Scientist: The target is a bacterial metalloregulator, an ArsR/SmtB family transcription factor.

Its sequence is: MSTVTKTRPPAADATAGTDETGDDTAAIAKALGHPARIQIVRLLLEKQSCFGCDMVDEVKLAQSTVSEHLRILKSAGIITGEIERPRVCYSLNAASLVPLAALLNAVFDKDSRGELSGSICCPPSNADPAQP

The starting minibinder is: SEEESIEEAKELMLEVIGDEKEVINFKIYLDESLIYQEEEYEEMKENPELKKAFKGYRKFLEEQLEEGDFESEEERERARRILEKLNQ

Folding the sequences together gives this model.
């Protein structure tokens, strides 16, 4: 067992199917559910960190609209802002994406094994002490 | 008119900051400080060199709220709350 303190994405196989915080996953997905916010994430993925004016240039929206998108991403924990008065330097918080990544990886893992579909719709969950 | 008032507000910020890209950075910084890091705003509020820039942003928000075209009611409400804090 590793006591790793570094912020690495979880290995797909190690954490697949263990998502117990559905609220965190849904909140992350909701925060990413806008084209401008995806553009911001892609910019930060490419550049590592950016000031607010760089994001305005990238998404080509009014500054007040960009401020609202940054608020949404920051409230979900997807980005962090460091004060460099009188600017804020934004960067990605990869750890925040772990619950969503775990869900996606679980889907991809089942797909790779041909297990996303079966012959019975919504098969029962066995209680195991049960008979047939 | 509105365009002249907006330009006057922009000039107040530009006199202190000196660059249009940095004015954008300043506005986003204030948006963050007023909502999430109020202690940061209180320290900045006491800086006499920024007094004119604060006046400029307050004036900008007043015009934006009066005649501005917001993309959502949430954006409008956020601007209103920021203006309220600037007036305190």
């Amino acid at each position: 067992m590793s006591t790793v303190t570094k912020t690495r994405p979880p290995a797909a196989d190690a954490t697949a199917g263990t998502d117990e915080t559905g609220d965190d996953t849904a909140a992350i997905a909701k925060a990413l559910g806008h084209p401008a916010r995806i553009q911001i994430v892609r910019l930060l993925l490419e550049k590592q960190s950016c000031f607010g004016c760089d994001m305005v240039d990238e998404v080509k929206l009014a500054q007040s609209t960009v401020s609202e998108h940054l608020r949404i991403l920051k409230s979900a924990g997807i980005i962090t802002g460091e004060i460099e008065r009188p600017r804020v330097c934004y960067s990605l918080n990869a750890a925040s994406l772990v619950p969503l990544a775990a869900l996606l990886n679980a889907v991809f893992d089942k797909d790779s094994r041909g297990e996303l579909s079966g012959s019975i719709c919504c098969p029962p969950s066995n209680a195991d002490p049960a008979q047939p | 008119s509105e365009e002249e008032s907006i330009e006057e507000a922009k000039e107040l910020m530009l006199e202190v900051i000196g660059d249009e890209k940095e004015v954008i950075n300043f506005k986003i910084y204030l948006d963050e400080s007023l909502i999430y890091q109020e202690e940061e705003y209180e320290e900045m509020k006491e800086n006499p060199e920024l007094k004119k820039a604060f006046k400029g942003y307050r004036k900008f928000l007043e015009e934006q709220l009066e005649e501005g075209d917001f993309e959502s009611e949430e954006e409008r409400e956020r601007a209103r709350r920021i203006l309220e804090k600037l007036n305190q």

All structures and binding outcomes here are predictions, with no experiment behind them.

What is your verdict on Y57→E + R78→Y in the binder: a help, a hindrance, or neither?

Colleague: A large hindrance to predicted binding. In the parent, meaning the best design so far, R78 lies against target S67 and forms a salt bridge with target E68, while Y57 grazes target Q63. The candidate has no reliable pose. Tyrosine cannot replace arginine's positive charge, which may matter, but the swaps cannot be judged separately.

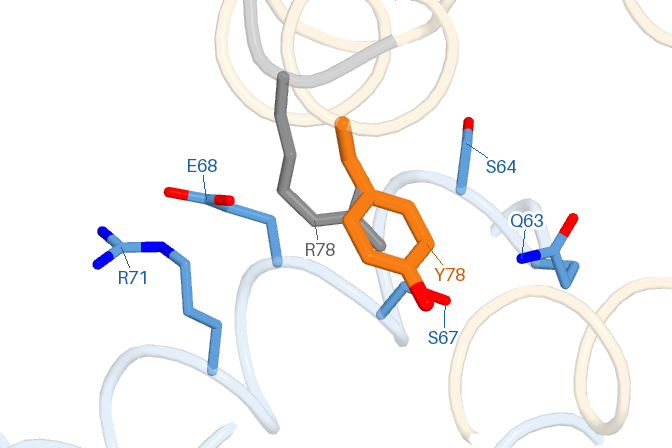
R78→Y overlaid on the parent's pose near target S67, E68 and R71, with the old side chain gray, the new one orange and target residues blue. The close-ups each come from a single predicted structure, whose polar contacts are dashed; a bond that most other predictions lack is treated as absent in the text.

Scientist: With S33→V, would the binder hold the target more firmly?

Colleague: Yes, more firmly in the model, so this becomes the parent. Serine and valine alike only brush target I83 from the binder's second helix. Elsewhere, binder Y29 loses its hydrogen bond to target R85, and binder E32 its packing against target Y90. These contacts do not explain the gain.

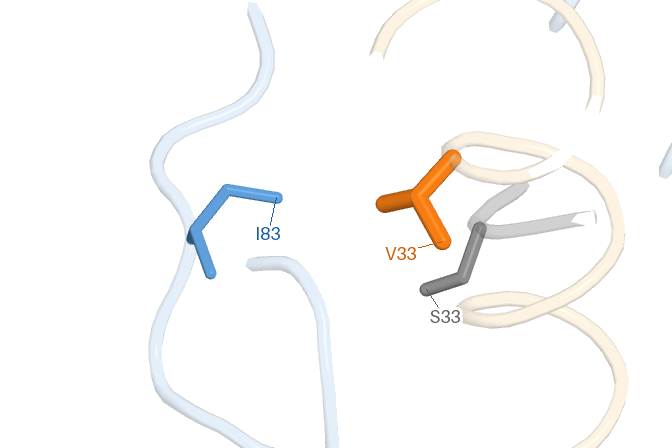
S33→V beside target I83.

Scientist: How should K27→F rank against the parent?

Colleague: Far below it in predicted binding. Binder K27, on the second helix, rests against target Q63, and with phenylalanine there is no convincing placement of the binder. A rigid aromatic ring may suit that polar neighbor less well than a flexible lysine does.

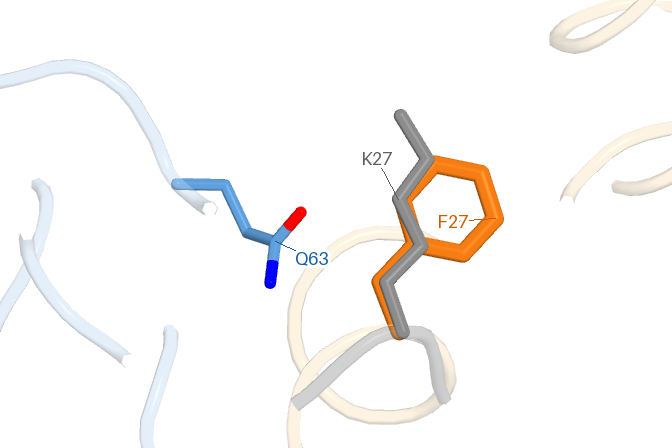
K27→F beside target Q63.

Scientist: Is E22→F tolerated without loss of affinity?

Colleague: No, predicted affinity falls sharply. Binder E22, also on the second helix, makes a salt bridge with target R87. The candidate's pose is too uncertain to interpret, but replacing a negative charge with a bulky neutral ring plausibly removes an important anchor.

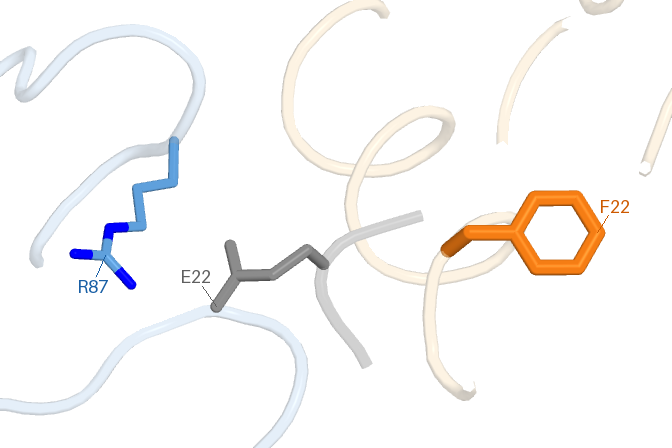
E22→F overlaid on the parent's pose beside target R87.

Scientist: Does Q37→G + E40→L weaken or strengthen the association?

Colleague: It greatly weakens the modelled association. Binder Q37, in a loop, and E40, on the third helix, both touch target I83 in the starting design, where E40 also pairs with target R85. No dependable pose emerges after the swaps. Leucine cannot form that salt bridge, and glycine may loosen the loop, so either could be responsible.

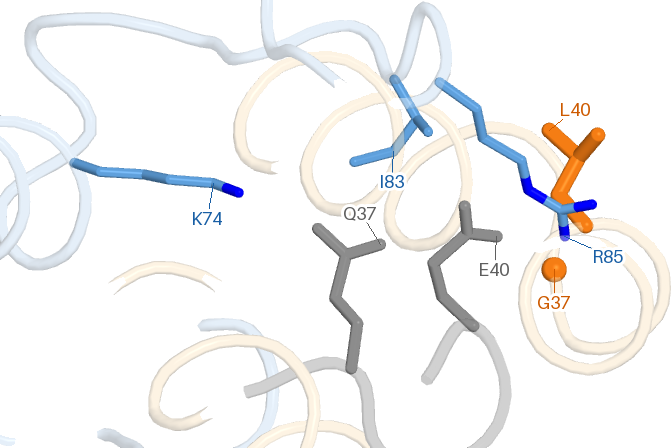
Q37→G + E40→L overlaid on the parent's pose near target K74, I83 and R85.

Scientist: Is R78→K a help, a hindrance, or neither?

Colleague: A hindrance, by the prediction. From the binder's fifth helix, arginine hydrogen-bonds to the backbone of target S64, packs against target S67 and E68, and pairs with the charge of E68. Lysine keeps the salt bridge, but loses the packing and bonds to the backbone of target S67 instead. Charge alone seems insufficient, and arginine's broad, flat tip probably fits better.

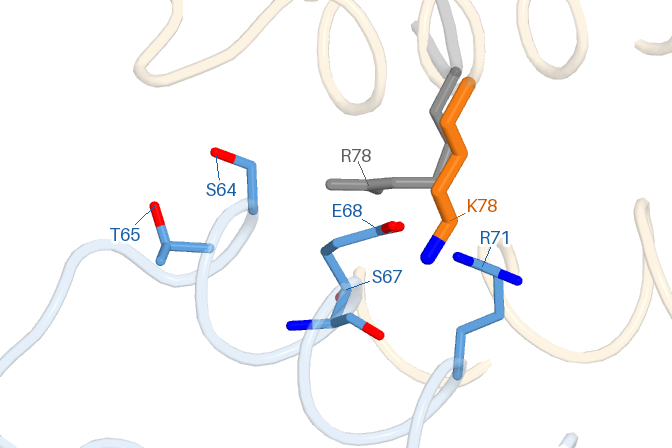
R78→K among target S64, S67 and E68.

Scientist: Would E7→Q give the binder a firmer hold?

Colleague: Yes, a firmer hold is predicted, and the swap joins S33→V in the parent. Position 7, on the binder's first helix, makes no lasting target contact as either residue, and binder M44 stops touching target R85. Removing a negative charge might act indirectly, but the contacts offer no explanation.

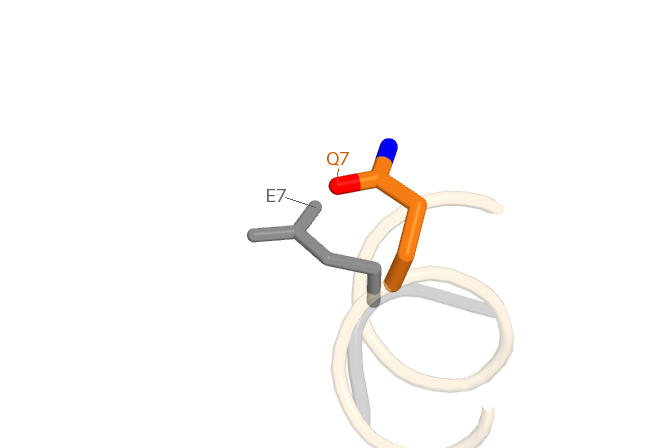
E7→Q, with no target residue near enough to draw.

Scientist: Where does Y29→M rank against the parent?

Colleague: About level in predicted binding, so the parent keeps tyrosine. From the second helix, methionine covers the same target patch: I83, R85, P86, R87 and V88. Nearby contacts shift, with binder F26 gaining a backbone hydrogen bond to target P86, and binder E32 trading packing against target V88 for a hydrogen bond to target Y90. Covering this patch may matter more than having a ring.

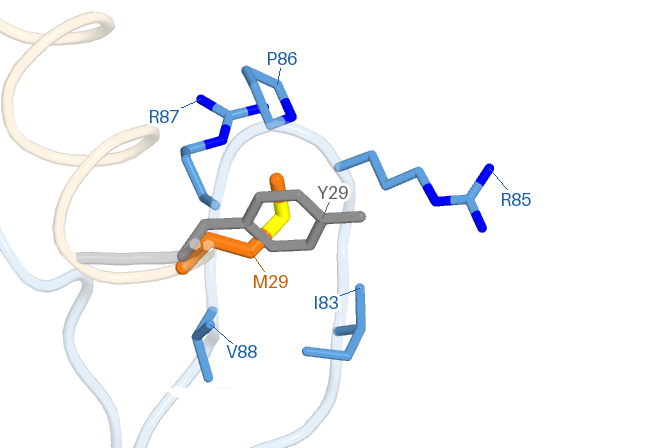
Y29→M against target I83, R85, P86, R87 and V88.

Scientist: Can the binder take S5→A + K27→Q without losing affinity?

Colleague: No, computed affinity drops. Binder position 5, on the first helix, has no steady target contact either way. Glutamine at 27 still leans on target Q63, and binder M44 regains target R85, so the contacts leave the loss unexplained. Lysine's charge might matter, though this pair does not isolate it.

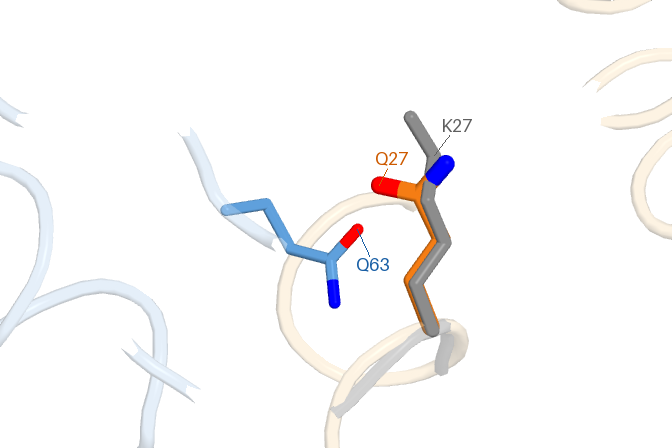
K27→Q beside target Q63.

Scientist: Does F26→Y + Q64→S strengthen or weaken binding?

Colleague: It weakens predicted binding severely. Tyrosine at binder position 26 settles against target P86, which phenylalanine only skims. On the fourth helix, however, binder Q64 hydrogen-bonds to target S64, and the replacement serine loses that contact, presumably for lack of reach. Binder E75 also loses its bond to target S64, while binder E71 and Y36 come away from target T65 and R71, respectively. These losses may outweigh the added packing.

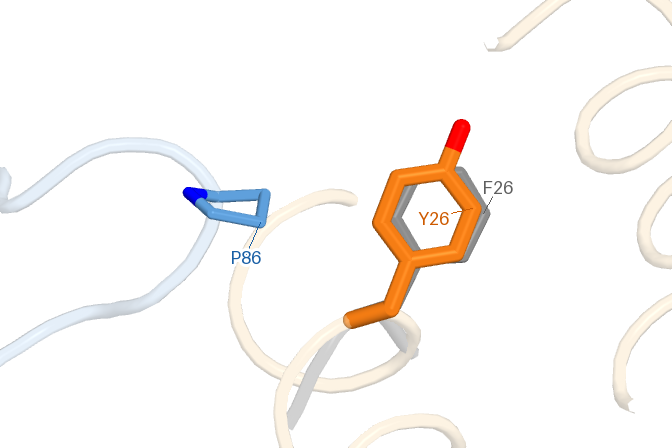
F26→Y beside target P86.

Scientist: What is your verdict on E74→L?

Colleague: A major hindrance in the model. Binder E74, on the fifth helix, only grazes target E68, and leucine makes no steady contact. Its neighbor E75 loses packing against target S64 and hydrogen bonding to target T65, although binder Y36 and M44 gain contacts elsewhere. I infer that a hydrophobic residue here disturbs how the fifth helix meets the target.

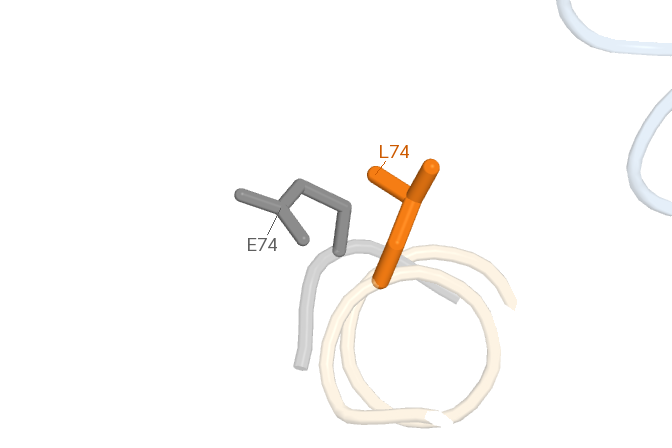
E74→L with the parent overlaid on the candidate's pose and no target residue near enough to draw.

Scientist: With S5→A + L34→V, would the binder hold on more firmly?

Colleague: Yes, it is expected to, and both swaps carry forward. Neither position steadily touches the target before or after. Elsewhere, packing appears between binder E40 and target I83, binder M44 and target R85, and binder E75 and target E68. Alanine generally favors helices, and the smaller valine might let the second helix settle differently, but neither can take the credit alone.

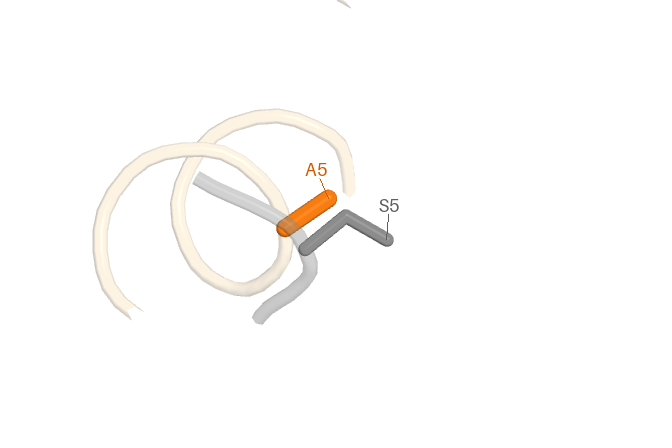
S5→A, with no target residue near enough to draw.

Scientist: How should E32→K be ranked?

Colleague: Far below the parent in computed binding. Binder E32, on the second helix, touches target V88 and forms a salt bridge with target K74. The candidate has no trustworthy pose. Reversing the charge likely turns attraction to that lysine into repulsion.

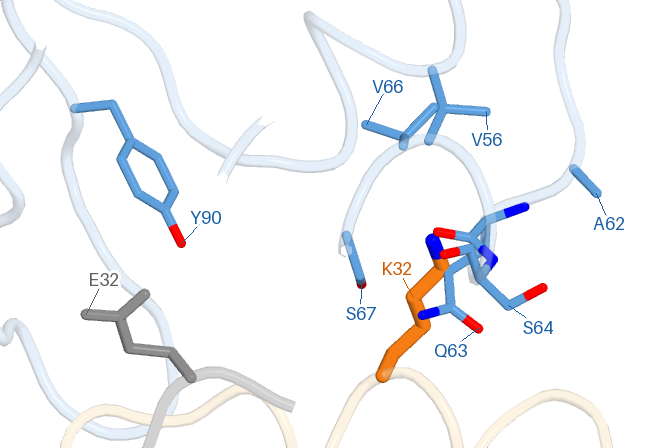
E32→K overlaid on the parent's pose, with target residues including Q63, S67 and Y90.

Scientist: Is I17→L + E63→A tolerated?

Colleague: Yes, and predicted affinity even improves, making this the parent. Leucine on the binder's first helix just reaches target P86, whereas isoleucine has no steady contact. Binder position 63, on the fourth helix, has none as either residue, and binder K21 loses its salt bridge to target D57. The contacts do not clearly account for the gain or show which swap drives it.

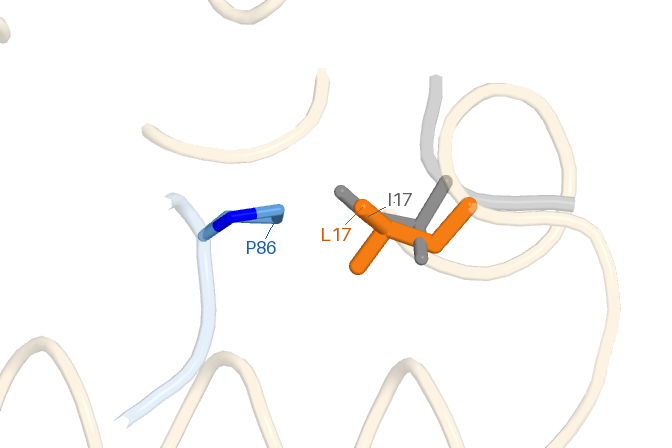
I17→L beside target P86.

Scientist: Does K27→F + R78→G weaken or strengthen the association?

Colleague: It is predicted to weaken it greatly, leaving no credible pose. Binder K27 touches target Q63, and phenylalanine there is already damaging alone in an earlier parent. Glycine also removes the side chain that engages target S64, S67 and E68, and may destabilize the fifth helix, but its share of the loss is unknown.

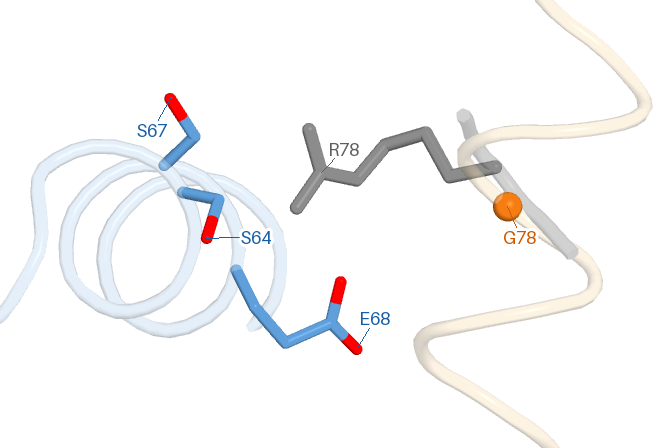
R78→G overlaid on the parent's pose near target S64, S67 and E68.

Scientist: Would you call A5→I + I24→N a help, a hindrance, or neither?

Colleague: A hindrance to modelled binding. Binder position 5 still has no steady contact. On the second helix, I24 lies against target C53 and V56, while asparagine keeps only V56. Binder N25 and I28 lose their contacts with target G52, and binder R78 comes near the like charge of target R71. A polar amide probably suits this hydrophobic patch poorly, although A5→I may contribute.

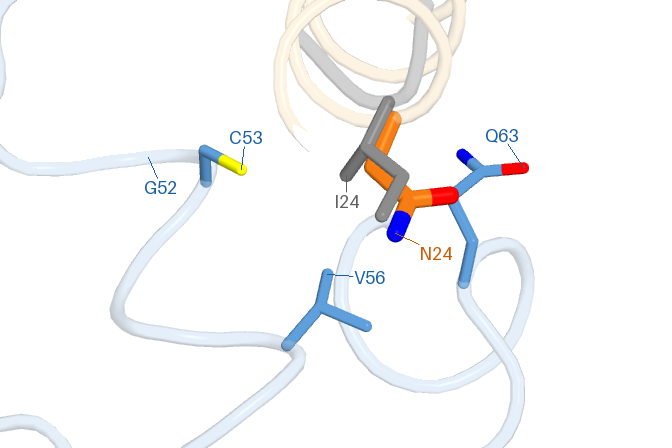
I24→N among target G52, C53, V56 and Q63.

Scientist: Would Y29→F + M44→Q make the hold firmer?

Colleague: No, the predicted hold is less firm. Phenylalanine keeps target I83, P86, R87 and V88 but loses R85, while glutamine on the third helix still touches target R85, as M44 does. The earlier Y29→M keeps that contact and ranks about level, so reach could matter more than tyrosine's hydroxyl. The cost could also come from M44→Q.

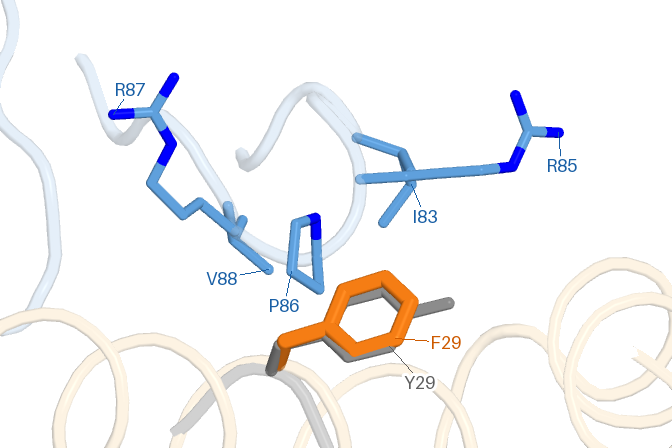
Y29→F near target I83, R85, P86, R87 and V88.

Scientist: And how does N25→V + E75→I rank against the parent?

Colleague: Far below it in predicted binding. Binder N25, on the second helix, hydrogen-bonds to the backbone of target G52 and C53, and binder E75, on the fifth, to target T65. The candidate cannot be placed reliably. Neither new side chain can form hydrogen bonds, a likely cause, though the two effects are not separated.

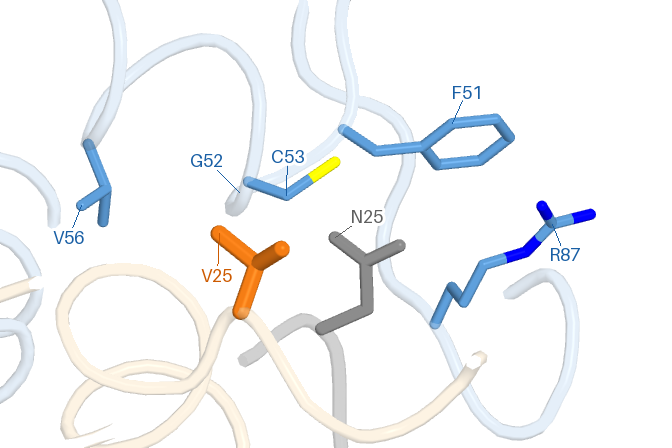
N25→V overlaid on the parent's pose near target G52, C53 and R87.

Scientist: Which design comes out best overall?

Colleague: The one carrying S5→A + E7→Q + I17→L + S33→V + L34→V + E63→A. Its predicted binding is far better than the starting design's, and its interface is modelled with confidence.

Its sequence is: SEEEAIQEAKELMLEVLGDEKEVINFKIYLDEVVIYQEEEYEEMKENPELKKAFKGYRKFLEAQLEEGDFESEEERERARRILEKLNQ

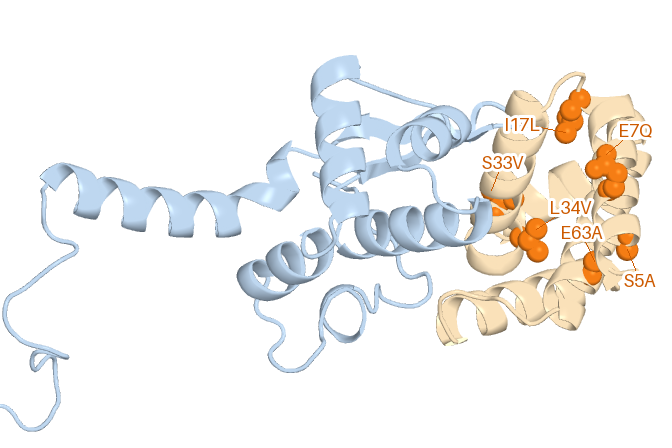
The final complex, with the target pale blue, the binder pale orange and side chains that differ from the start as orange spheres.

Scientist: So what does this target want from a binder?

Colleague: The predictions favor a second helix that combines packing with polar anchors. That means hydrophobic I24 against target C53 and V56, the N25 amide on the backbone of target G52 and C53, and tyrosine or methionine at 29 across target I83 and R85 through V88. Acidic E22 and E32 meet target R87 and K74, while K27, I28 and D31 gather around target Q63.

From the other helices, they favor acidic E40 and E43 facing target R85, E75 bonding to target T65, and arginine over lysine at 78 for target E68. Support is clearest at binder positions 22, 27, 29, 32 and 78, where swaps occur singly. The rest depends on paired swaps or contacts alone.

The predicted gains all come from positions with little or no target contact, although E74→L shows that such positions can be costly too. The predictions favor modest changes around the existing interface, and disfavor removing or reversing its anchoring charges, putting phenylalanine at binder 22 or 27, or trading its hydrogen-bonding side chains for hydrophobic ones.